# Reading a nanobody interface on 5'-nucleotidase SurE

The surface this nanobody covers on its target, the 5'-nucleotidase SurE from Bacillota, combines helices carrying leucines, lysines and glutamates with a short strand and nearby loops.

Target sequence: MRVLLTNDDGFYAEGLQTLYTHIKELAEVIIVAPDQERSAVGHGITMHHPLRAKVVDENENENTAQWMVNGTPADCVKLALEHLIKNNPPDLIISGINRGPNLGSDVLYSGTVSAAIEGSFYKIPSLATSLAGFTKMDFNPAADFVAKNLLSLKELATDSTLNLNFPCSDKNDNFAGYRGVRFTRMGIRTYRNVIEERKDPRGQIYFWMAGEPISCNQEPDTDIQAVDEGYISVTPLHSDFTDLKFLDKYGNCSNKLSII

Starting nanobody: EVQLVESGGGTVQPGGSLRLSCEVSGTIFEIIQMGWDRQAPGKQRELVATINSDGETLYADSVKGRFAISRDKDKNTVYLEMNNLKPEDTAVYYCDVLVLNPERPELKFSWGQGTQVTVSS

Modelled complex:
Amino acid sequence: MRVLLTNDDGFYAEGLQTLYTHIKELAEVIIVAPDQERSAVGHGITMHHPLRAKVVDENENENTAQWMVNGTPADCVKLALEHLIKNNPPDLIISGINRGPNLGSDVLYSGTVSAAIEGSFYKIPSLATSLAGFTKMDFNPAADFVAKNLLSLKELATDSTLNLNFPCSDKNDNFAGYRGVRFTRMGIRTYRNVIEERKDPRGQIYFWMAGEPISCNQEPDTDIQAVDEGYISVTPLHSDFTDLKFLDKYGNCSNKLSII
Amino acid sequence: EVQLVESGGGTVQPGGSLRLSCEVSGTIFEIIQMGWDRQAPGKQRELVATINSDGETLYADSVKGRFAISRDKDKNTVYLEMNNLKPEDTAVYYCDVLVLNPERPELKFSWGQGTQVTVSS
Repeated sequence: MRVLLTNDDGFYAEGLQTLYTHIKELAEVIIVAPDQERSAVGHGITMHHPLRAKVVDENENENTAQWMVNGTPADCVKLALEHLIKNNPPDLIISGINRGPNLGSDVLYSGTVSAAIEGSFYKIPSLATSLAGFTKMDFNPAADFVAKNLLSLKELATDSTLNLNFPCSDKNDNFAGYRGVRFTRMGIRTYRNVIEERKDPRGQIYFWMAGEPISCNQEPDTDIQAVDEGYISVTPLHSDFTDLKFLDKYGNCSNKLSII
Repeated sequence: EVQLVESGGGTVQPGGSLRLSCEVSGTIFEIIQMGWDRQAPGKQRELVATINSDGETLYADSVKGRFAISRDKDKNTVYLEMNNLKPEDTAVYYCDVLVLNPERPELKFSWGQGTQVTVSS
């Protein structure tokens, strides 16, 4: 079994390196990851600048090589599949483990999720993985779960990209384990105080994009609620944004709109 | 609830063989994955082998070529055939299953109580 690892936190990020340590004894692991953090870039790809890939561990064989790329998470996946490992593609792509959750509508801004979605364009089972929390995070419980379930996660990701969000595990607490795993839908995240106006030392106005999440999601079948209750959230995602319910309802009613 | 009963553990000499079995009973909806973990004294619990619903297998490098996982779908039983046993294989071996509940779209792990395997030199 061959696994491609990537992320949006960068090659040296603790989440990626912890995941690598847990799976390298079970599977052949290839890493193609950004040279620095790429958070909040969405599904961006680099079009107007050259991509450069640097081999990190020259002692690895061609089946376990590691690269840093000066690009987005999606760039890493595309470069790997179109060139670096084109003739020996992976059986599974895992993006993460991200420092911080990718829940609800925040998925649309996630480089972690975008890398996994990029893999699904190539018909390769793909996972996005994220650990909730802010400080003192322990990636080992989440990495252990992914490693133990590699075969099942690959099988479940055959027709959908899976977005996994893990409840927080703190290095200072005895982690009692996850309460279980839920298949979820995306919750709704809302924020307050999104824009902060400030002045620089010269008195010119500038703006920070900020915001605090509002706790308004109460539905038990959502990713946000599952993580809040201590469950691992598994959200199946489509790369095809088509609203099939709309087509079922209005597919034969094109005369409702005027065409010249 | 699911219940797991491991059997087949014991003491063997180096180079010997054992066959572990684990029968899954109780209210079973759908078994997604079966597997074996082990824990040696003073060490962390580690994955040994897994088998999914399609019969694909995954092994830890330390046991590749020596251990074989298999299952009997009709009996809801998973087996671990352990060959060419080494002193470092001495551990408590735990059976595990991953079960889907279709009425509540949740996955749940269940573990057995474990069976002792001792490889004495």

Every structure and binding outcome here comes from computational prediction, not measurement. Numbering is sequential along each chain and follows no antibody scheme.

At the start, the binder's framework, CDR1 and CDR2 meet the target's helices around Leu26, Lys148, Leu151 and Glu155, while CDR3 reaches both Lys148 and the strand from Val181 to Phe183. Each candidate makes one or two swaps in the incumbent, the best design so far, and is judged against it. Swaps always refer to the binder.

## I32Y + L100Q

Q: Does I32Y + L100Q weaken or strengthen binding to the target?

A: It weakens predicted binding, so the incumbent stays. In CDR1, Ile32 grazes target Ser152, and Tyr32 adds only a faint touch on Leu156. In CDR3, Gln100 loses the light contact Leu100 has with target Phe183. Either swap could be responsible.

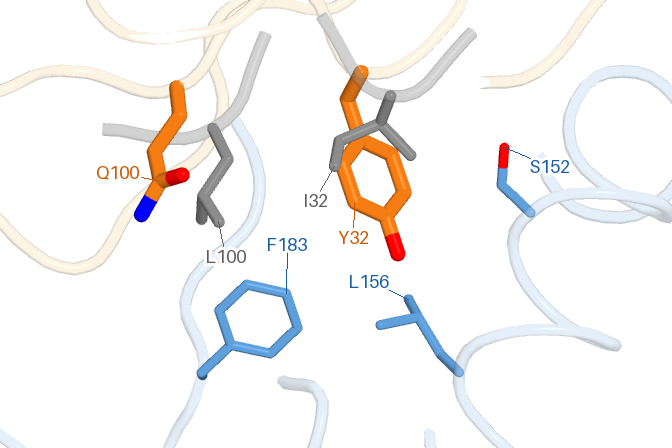
I32Y + L100Q beside target Ser152, Leu156 and Phe183, with old side chains gray, new ones orange and target residues blue. Throughout, dashed lines are the polar contacts of just the one model drawn; the text goes by what most predictions agree on, which may be fewer bonds.

## N52T + L107M

Q: Could N52T + L107M cost the binder some of its grip?

A: No, the modelled grip tightens, and both swaps are kept. In CDR2, Thr52 rests on target Leu151 as Asn52 does. In CDR3, Met107 retains leucine's backbone hydrogen bond to target Val181 and its packing against Val181 and Phe183, and also reaches Leu156. The longer, flexible side chain may fit this hydrophobic patch better.

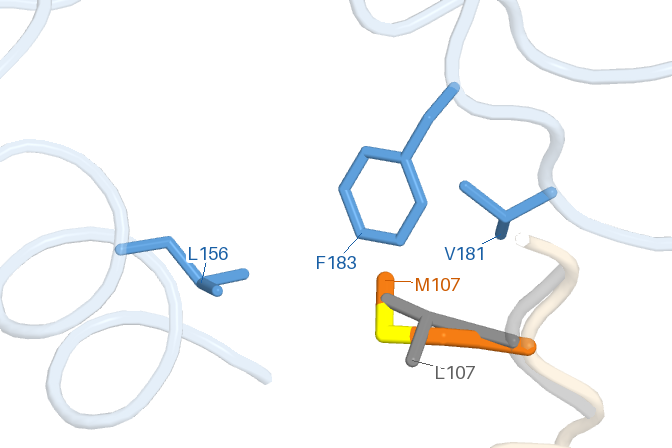
L107M with target Leu156, Val181 and Phe183.

## M107L + K108R

Q: In which direction does M107L + K108R push binding?

A: Downward, by prediction, and the candidate is dropped. Restoring Leu107 preserves the strand contacts but gives up target Leu156. Neither lysine nor arginine at neighbouring position 108 holds a contact, which suggests that losing methionine is what matters.

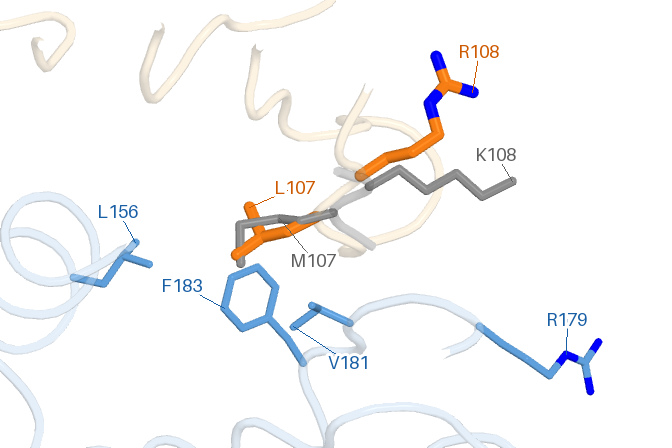
M107L + K108R with target Leu156, Arg179, Val181 and Phe183.

## E56R + L100R

Q: If E56R + L100R were adopted, would it be worth keeping?

A: No, predicted binding declines sharply. In the incumbent, CDR2's Glu56 forms a salt bridge with target Lys154, and Leu100 lies against target Phe183. The candidate cannot be placed reliably, so its contacts are unknown. Arg56 might repel the lysine, and Arg100 would put a charge at a hydrophobic contact.

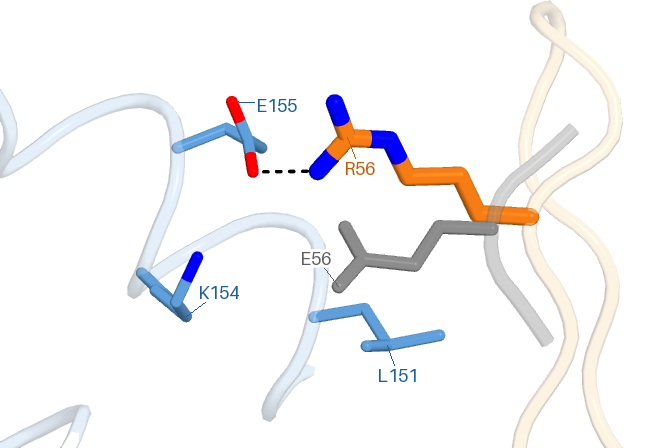
E56R with target Leu151, Lys154 and Glu155.

## F29D + D54K

Q: Would the F29D + D54K variant bind less well than the incumbent?

A: No, it is expected to bind better, and it becomes the incumbent. Asp54 in CDR2 holds a negative charge near target Glu155, whereas Lys54 packs against that glutamate and forms a salt bridge. Turning repulsion into attraction is the likely benefit, though the accompanying CDR1 swap, with no stable contact before or after, is not tested separately.

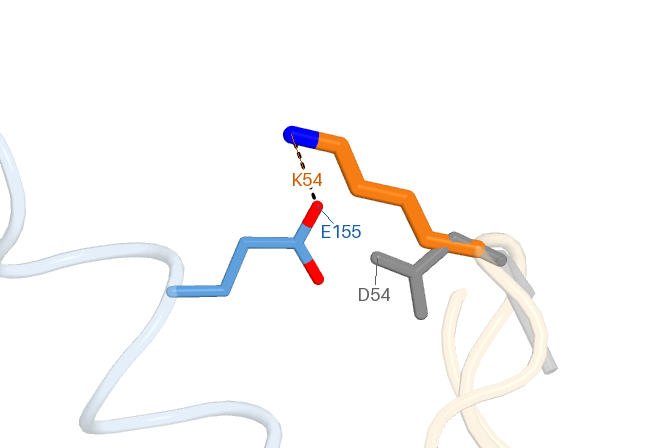
D54K with target Glu155.

## T50F + E106W

Q: Is the T50F + E106W variant predicted to bind more strongly?

A: No, it appears to bind far more weakly and is set aside. It has no dependable binding position. Thr50 in CDR2 just brushes target Lys148 and Leu151, where a phenyl ring may not fit. In CDR3, tryptophan cannot reproduce the salt bridge from Glu106 to target Arg182.

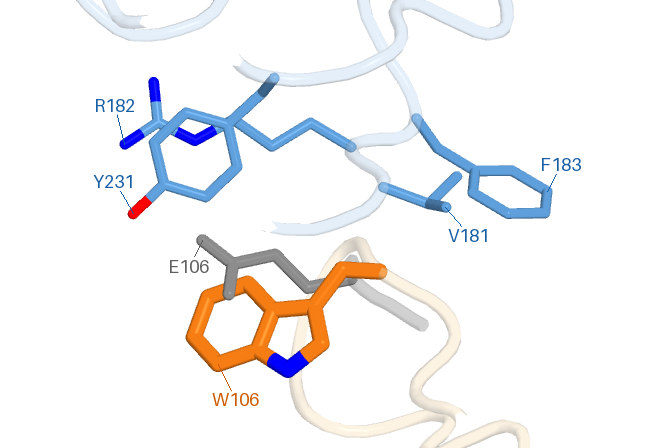
E106W with target Val181, Arg182, Phe183 and Tyr231.

## T52P + L58F

Q: Does T52P + L58F weaken or strengthen binding?

A: It greatly weakens predicted binding, and the incumbent stands. Leu58 in CDR2 nestles among target Met1, Leu26, Leu150 and Leu151, and binder Thr52 also meets Leu151. With the candidate's placement uncertain, the causes are guesses: a rigid ring may crowd this hydrophobic cluster, or proline may distort CDR2.

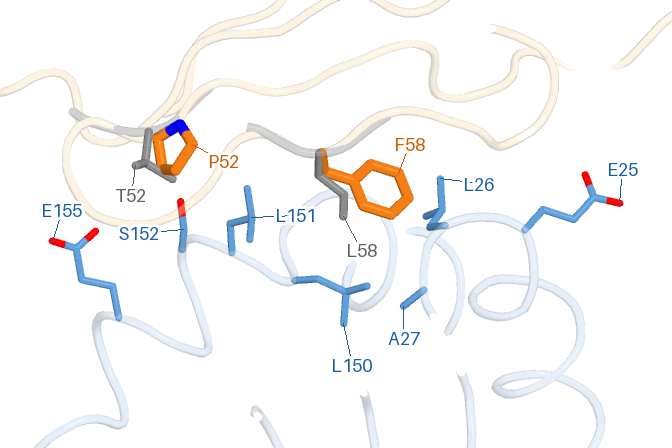
T52P + L58F laid onto the incumbent's pose, near target Leu26, Leu150 and Leu151.

## K54R + M107N

Q: Could K54R + M107N cost the binder some of its grip?

A: Yes, the computed grip loosens severely, and neither swap is kept. Arg54 maintains lysine's packing and salt bridge with target Glu155. Asn107, however, loses all of methionine's contacts and merely skims target Gly180. Binder Pro105 also loses its backbone bond and packing with target Phe183, and binder Gln33 its hydrogen bond to target Asn149. A short polar residue probably cannot anchor CDR3 on this hydrophobic patch.

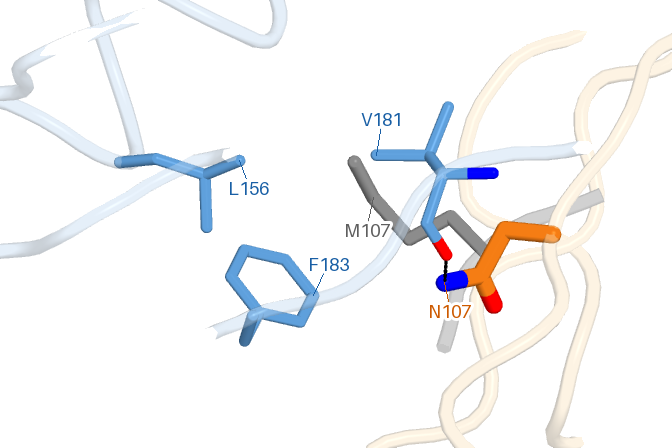
M107N with target Leu156, Val181 and Phe183.

## F109T

Q: In which direction does F109T push binding?

A: Upward, in the prediction, and Thr109 is carried forward. Phe109 in CDR3 leans on target Lys148, while threonine makes no lasting target contact. This lone swap earns the credit, but the contacts do not explain the gain.

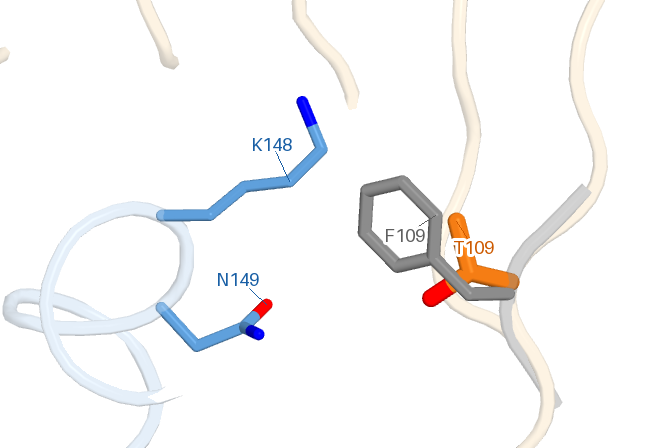
F109T with target Lys148 and Asn149.

## T50E + T57L

Q: Would T50E + T57L be worth keeping for binding purposes?

A: No, modelled binding falls steeply. The incumbent's Thr50 lightly touches target Lys148 and Leu151, and its Thr57, also in CDR2, grazes Leu151. No trustworthy complex emerges for the candidate. Glutamate might seem suited to Lys148, but binder Asp37 and Asp96 already pair with that lysine, and there may be little room for another acid.

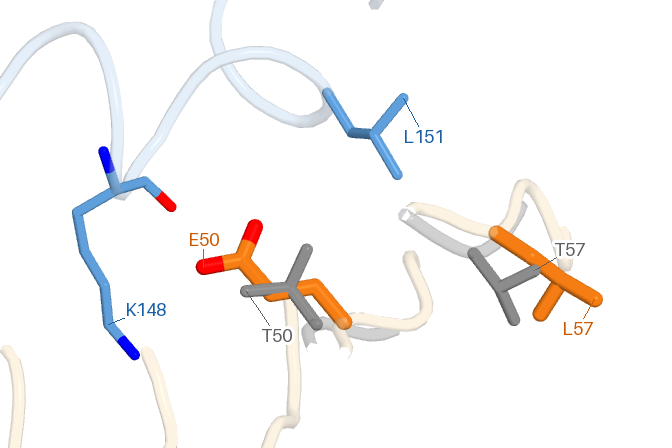
T50E + T57L with target Lys148 and Leu151.

## L58A + E106D

Q: Would the L58A + E106D variant bind less well than the incumbent?

A: Yes, far less well by prediction, so it is discarded. How it would sit is unresolved. Alanine is probably too small to fill Leu58's place among the target's Met1 and leucines, while the shorter Asp106 keeps its charge but may reach target Arg182 less easily.

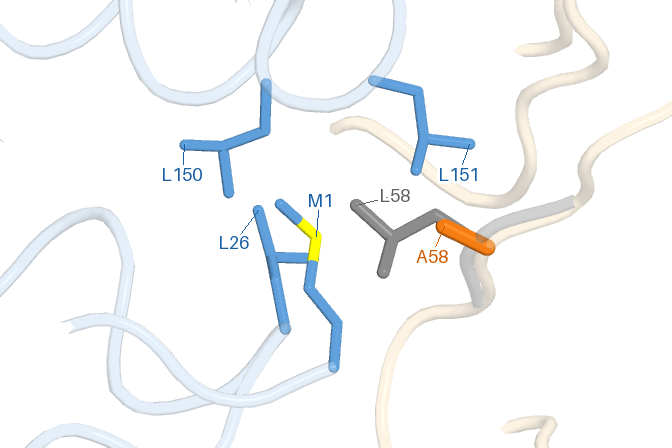
L58A superimposed on the incumbent's pose, with target Met1, Leu26, Leu150 and Leu151.

## D96T + L100F

Q: Is the D96T + L100F variant predicted to bind more strongly?

A: No, it appears comparable, and the incumbent remains. In CDR3, Thr96 gives up Asp96's packing and salt bridge with target Lys148. Phe100 lies on target Phe183 as Leu100 does, while binder Pro105 stops packing there. Either the bridge is dispensable or the new ring offsets its loss.

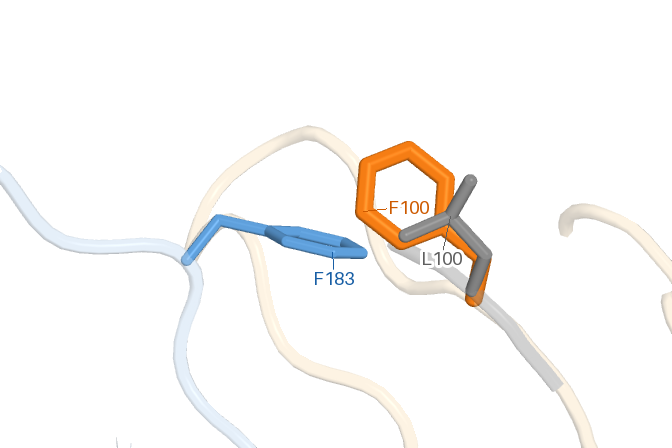
L100F with target Phe183.

## I32M + P105A

Q: Does I32M + P105A weaken or strengthen binding?

A: It strengthens predicted binding, and both swaps join the incumbent. Where Ile32 only brushes target Ser152, Met32 settles against Leu156. In CDR3, Ala105 keeps proline's backbone hydrogen bond and packing with target Phe183, and elsewhere binder Glu56 gains contact with target Leu151. The added packing may explain the result, although neither swap is isolated.

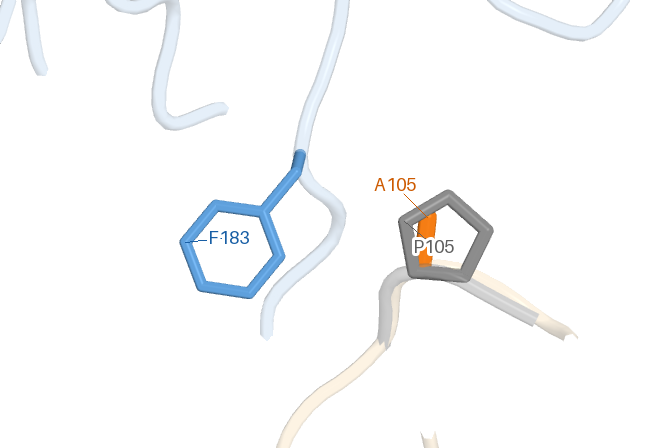
P105A with target Phe183.

## L58W + L98T

Q: Could L58W + L98T cost the binder some of its grip?

A: Yes, the modelled grip loosens drastically, and the incumbent holds. The candidate finds no convincing seat on the target. Tryptophan may be too bulky for the hydrophobic cluster around binder Leu58. Leu98 in CDR3 scarcely reaches target Asn149 and Ser152, but replacing it could alter the loop's shape.

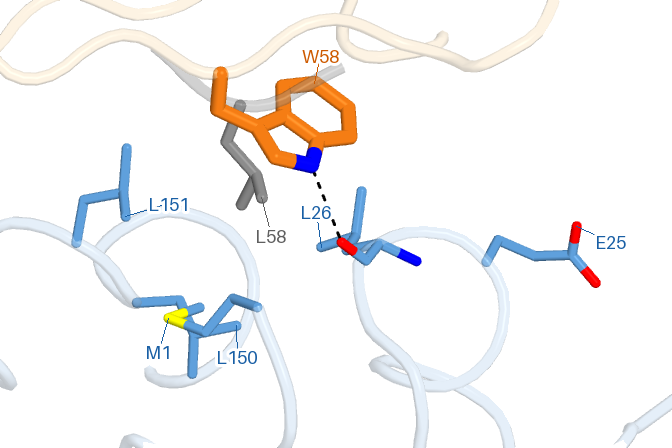
L58W with target Met1, Leu26, Leu150 and Leu151.

## I28D + E106M

Q: In which direction does I28D + E106M push binding?

A: Nowhere much; predicted binding stays about level, and the swaps are not adopted. Position 28 in CDR1 has no stable contact either way. Met106 trades the salt bridge with target Arg182 for packing against Tyr231, and binder Met32 gains contacts with target Ser152 and Glu155. New packing may make up for the lost charge pair.

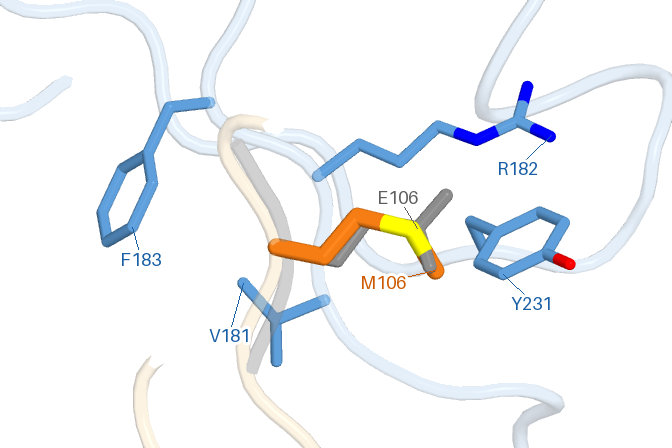
E106M with target Arg182, Phe183 and Tyr231.

## T50W + E106L

Q: If T50W + E106L were adopted, would it be worth keeping?

A: No, computed binding declines heavily, leaving no reliable pose to inspect. Leu106 cannot form glutamate's salt bridge with target Arg182, but the Met106 candidate manages without it. Suspicion therefore falls on Trp50, which puts a large ring where threonine only skims target Lys148 and Leu151.

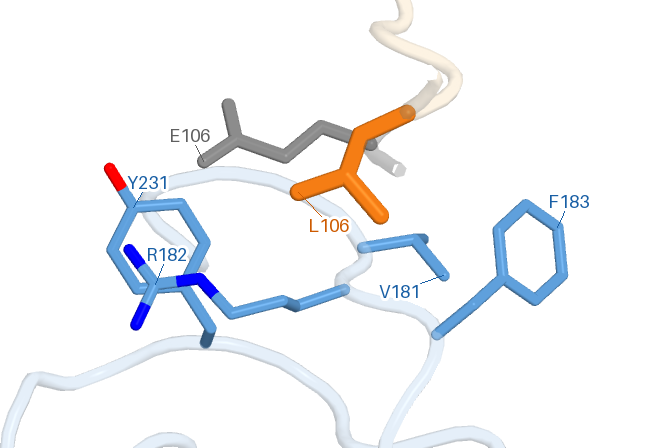
E106L overlaid on the incumbent's pose, with target Arg182, Phe183 and Tyr231.

## T52L

Q: Would the T52L variant bind less well than the incumbent?

A: No, it is expected to bind about as well, and Thr52 stays. Leu52 keeps the contact with target Leu151 and adds Ser152. Binder Met32 gains target Ser152 and Glu155, while binder Leu58 loses target Met1. The packing seems to shift without a net benefit.

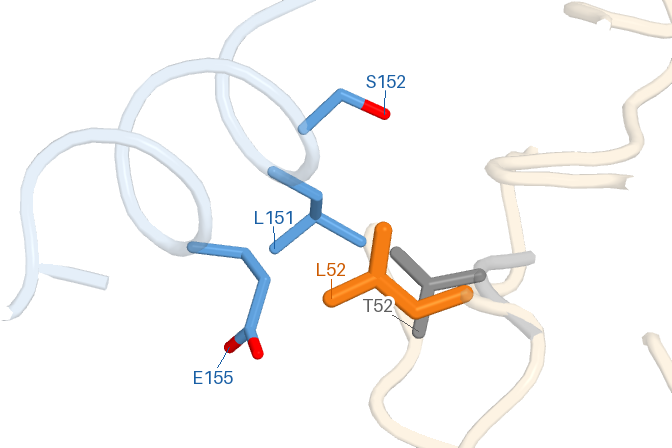
T52L with target Leu151, Ser152 and Glu155.

## What this target wants from a binder

The best design carries F29D + I32M + N52T + D54K + P105A + L107M + F109T. It is predicted to bind far better than the starting nanobody, with a confidently modelled interface.

Final nanobody: EVQLVESGGGTVQPGGSLRLSCEVSGTIDEIMQMGWDRQAPGKQRELVATITSKGETLYADSVKGRFAISRDKDKNTVYLEMNNLKPEDTAVYYCDVLVLNPERAEMKTSWGQGTQVTVSS

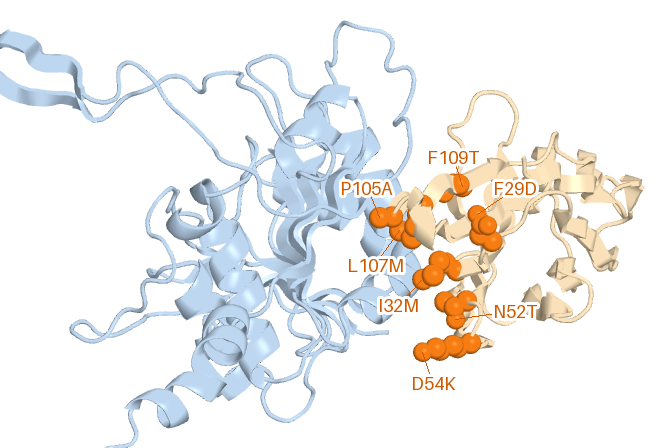
The whole final complex, with the target pale blue, the binder pale orange and side chains that differ from the start as orange spheres.

On the helices, the predictions favor medium-sized hydrophobic side chains with complementary charges nearby. Binder Leu58 fills the cluster of target Met1, Leu26, Leu150 and Leu151, binder Leu47 meets Leu26 and Lys148, and binder Met32 covers Leu156. The binder's Lys54, Glu56 and Asp37 pair with target Glu155, Lys154 and Lys148 respectively, while its Gln33 supplies hydrogen bonds.

Along the strand, they favor backbone hydrogen bonds from binder positions 105 and 107, with Met107 spanning target Leu156, Val181 and Phe183. Elsewhere in the binder, threonine is preferred to phenylalanine at 109, and position 52 accepts threonine or leucine. The salt bridges from Asp96 and Glu106 each appear replaceable in some combinations.

The predictions argue against a short polar residue at binder position 107, like charges facing the target at 54 or 56, aromatic or very small residues at 58, and side chains larger than threonine at 50. These cautions all come from paired swaps, so the blame on any one position remains an inference.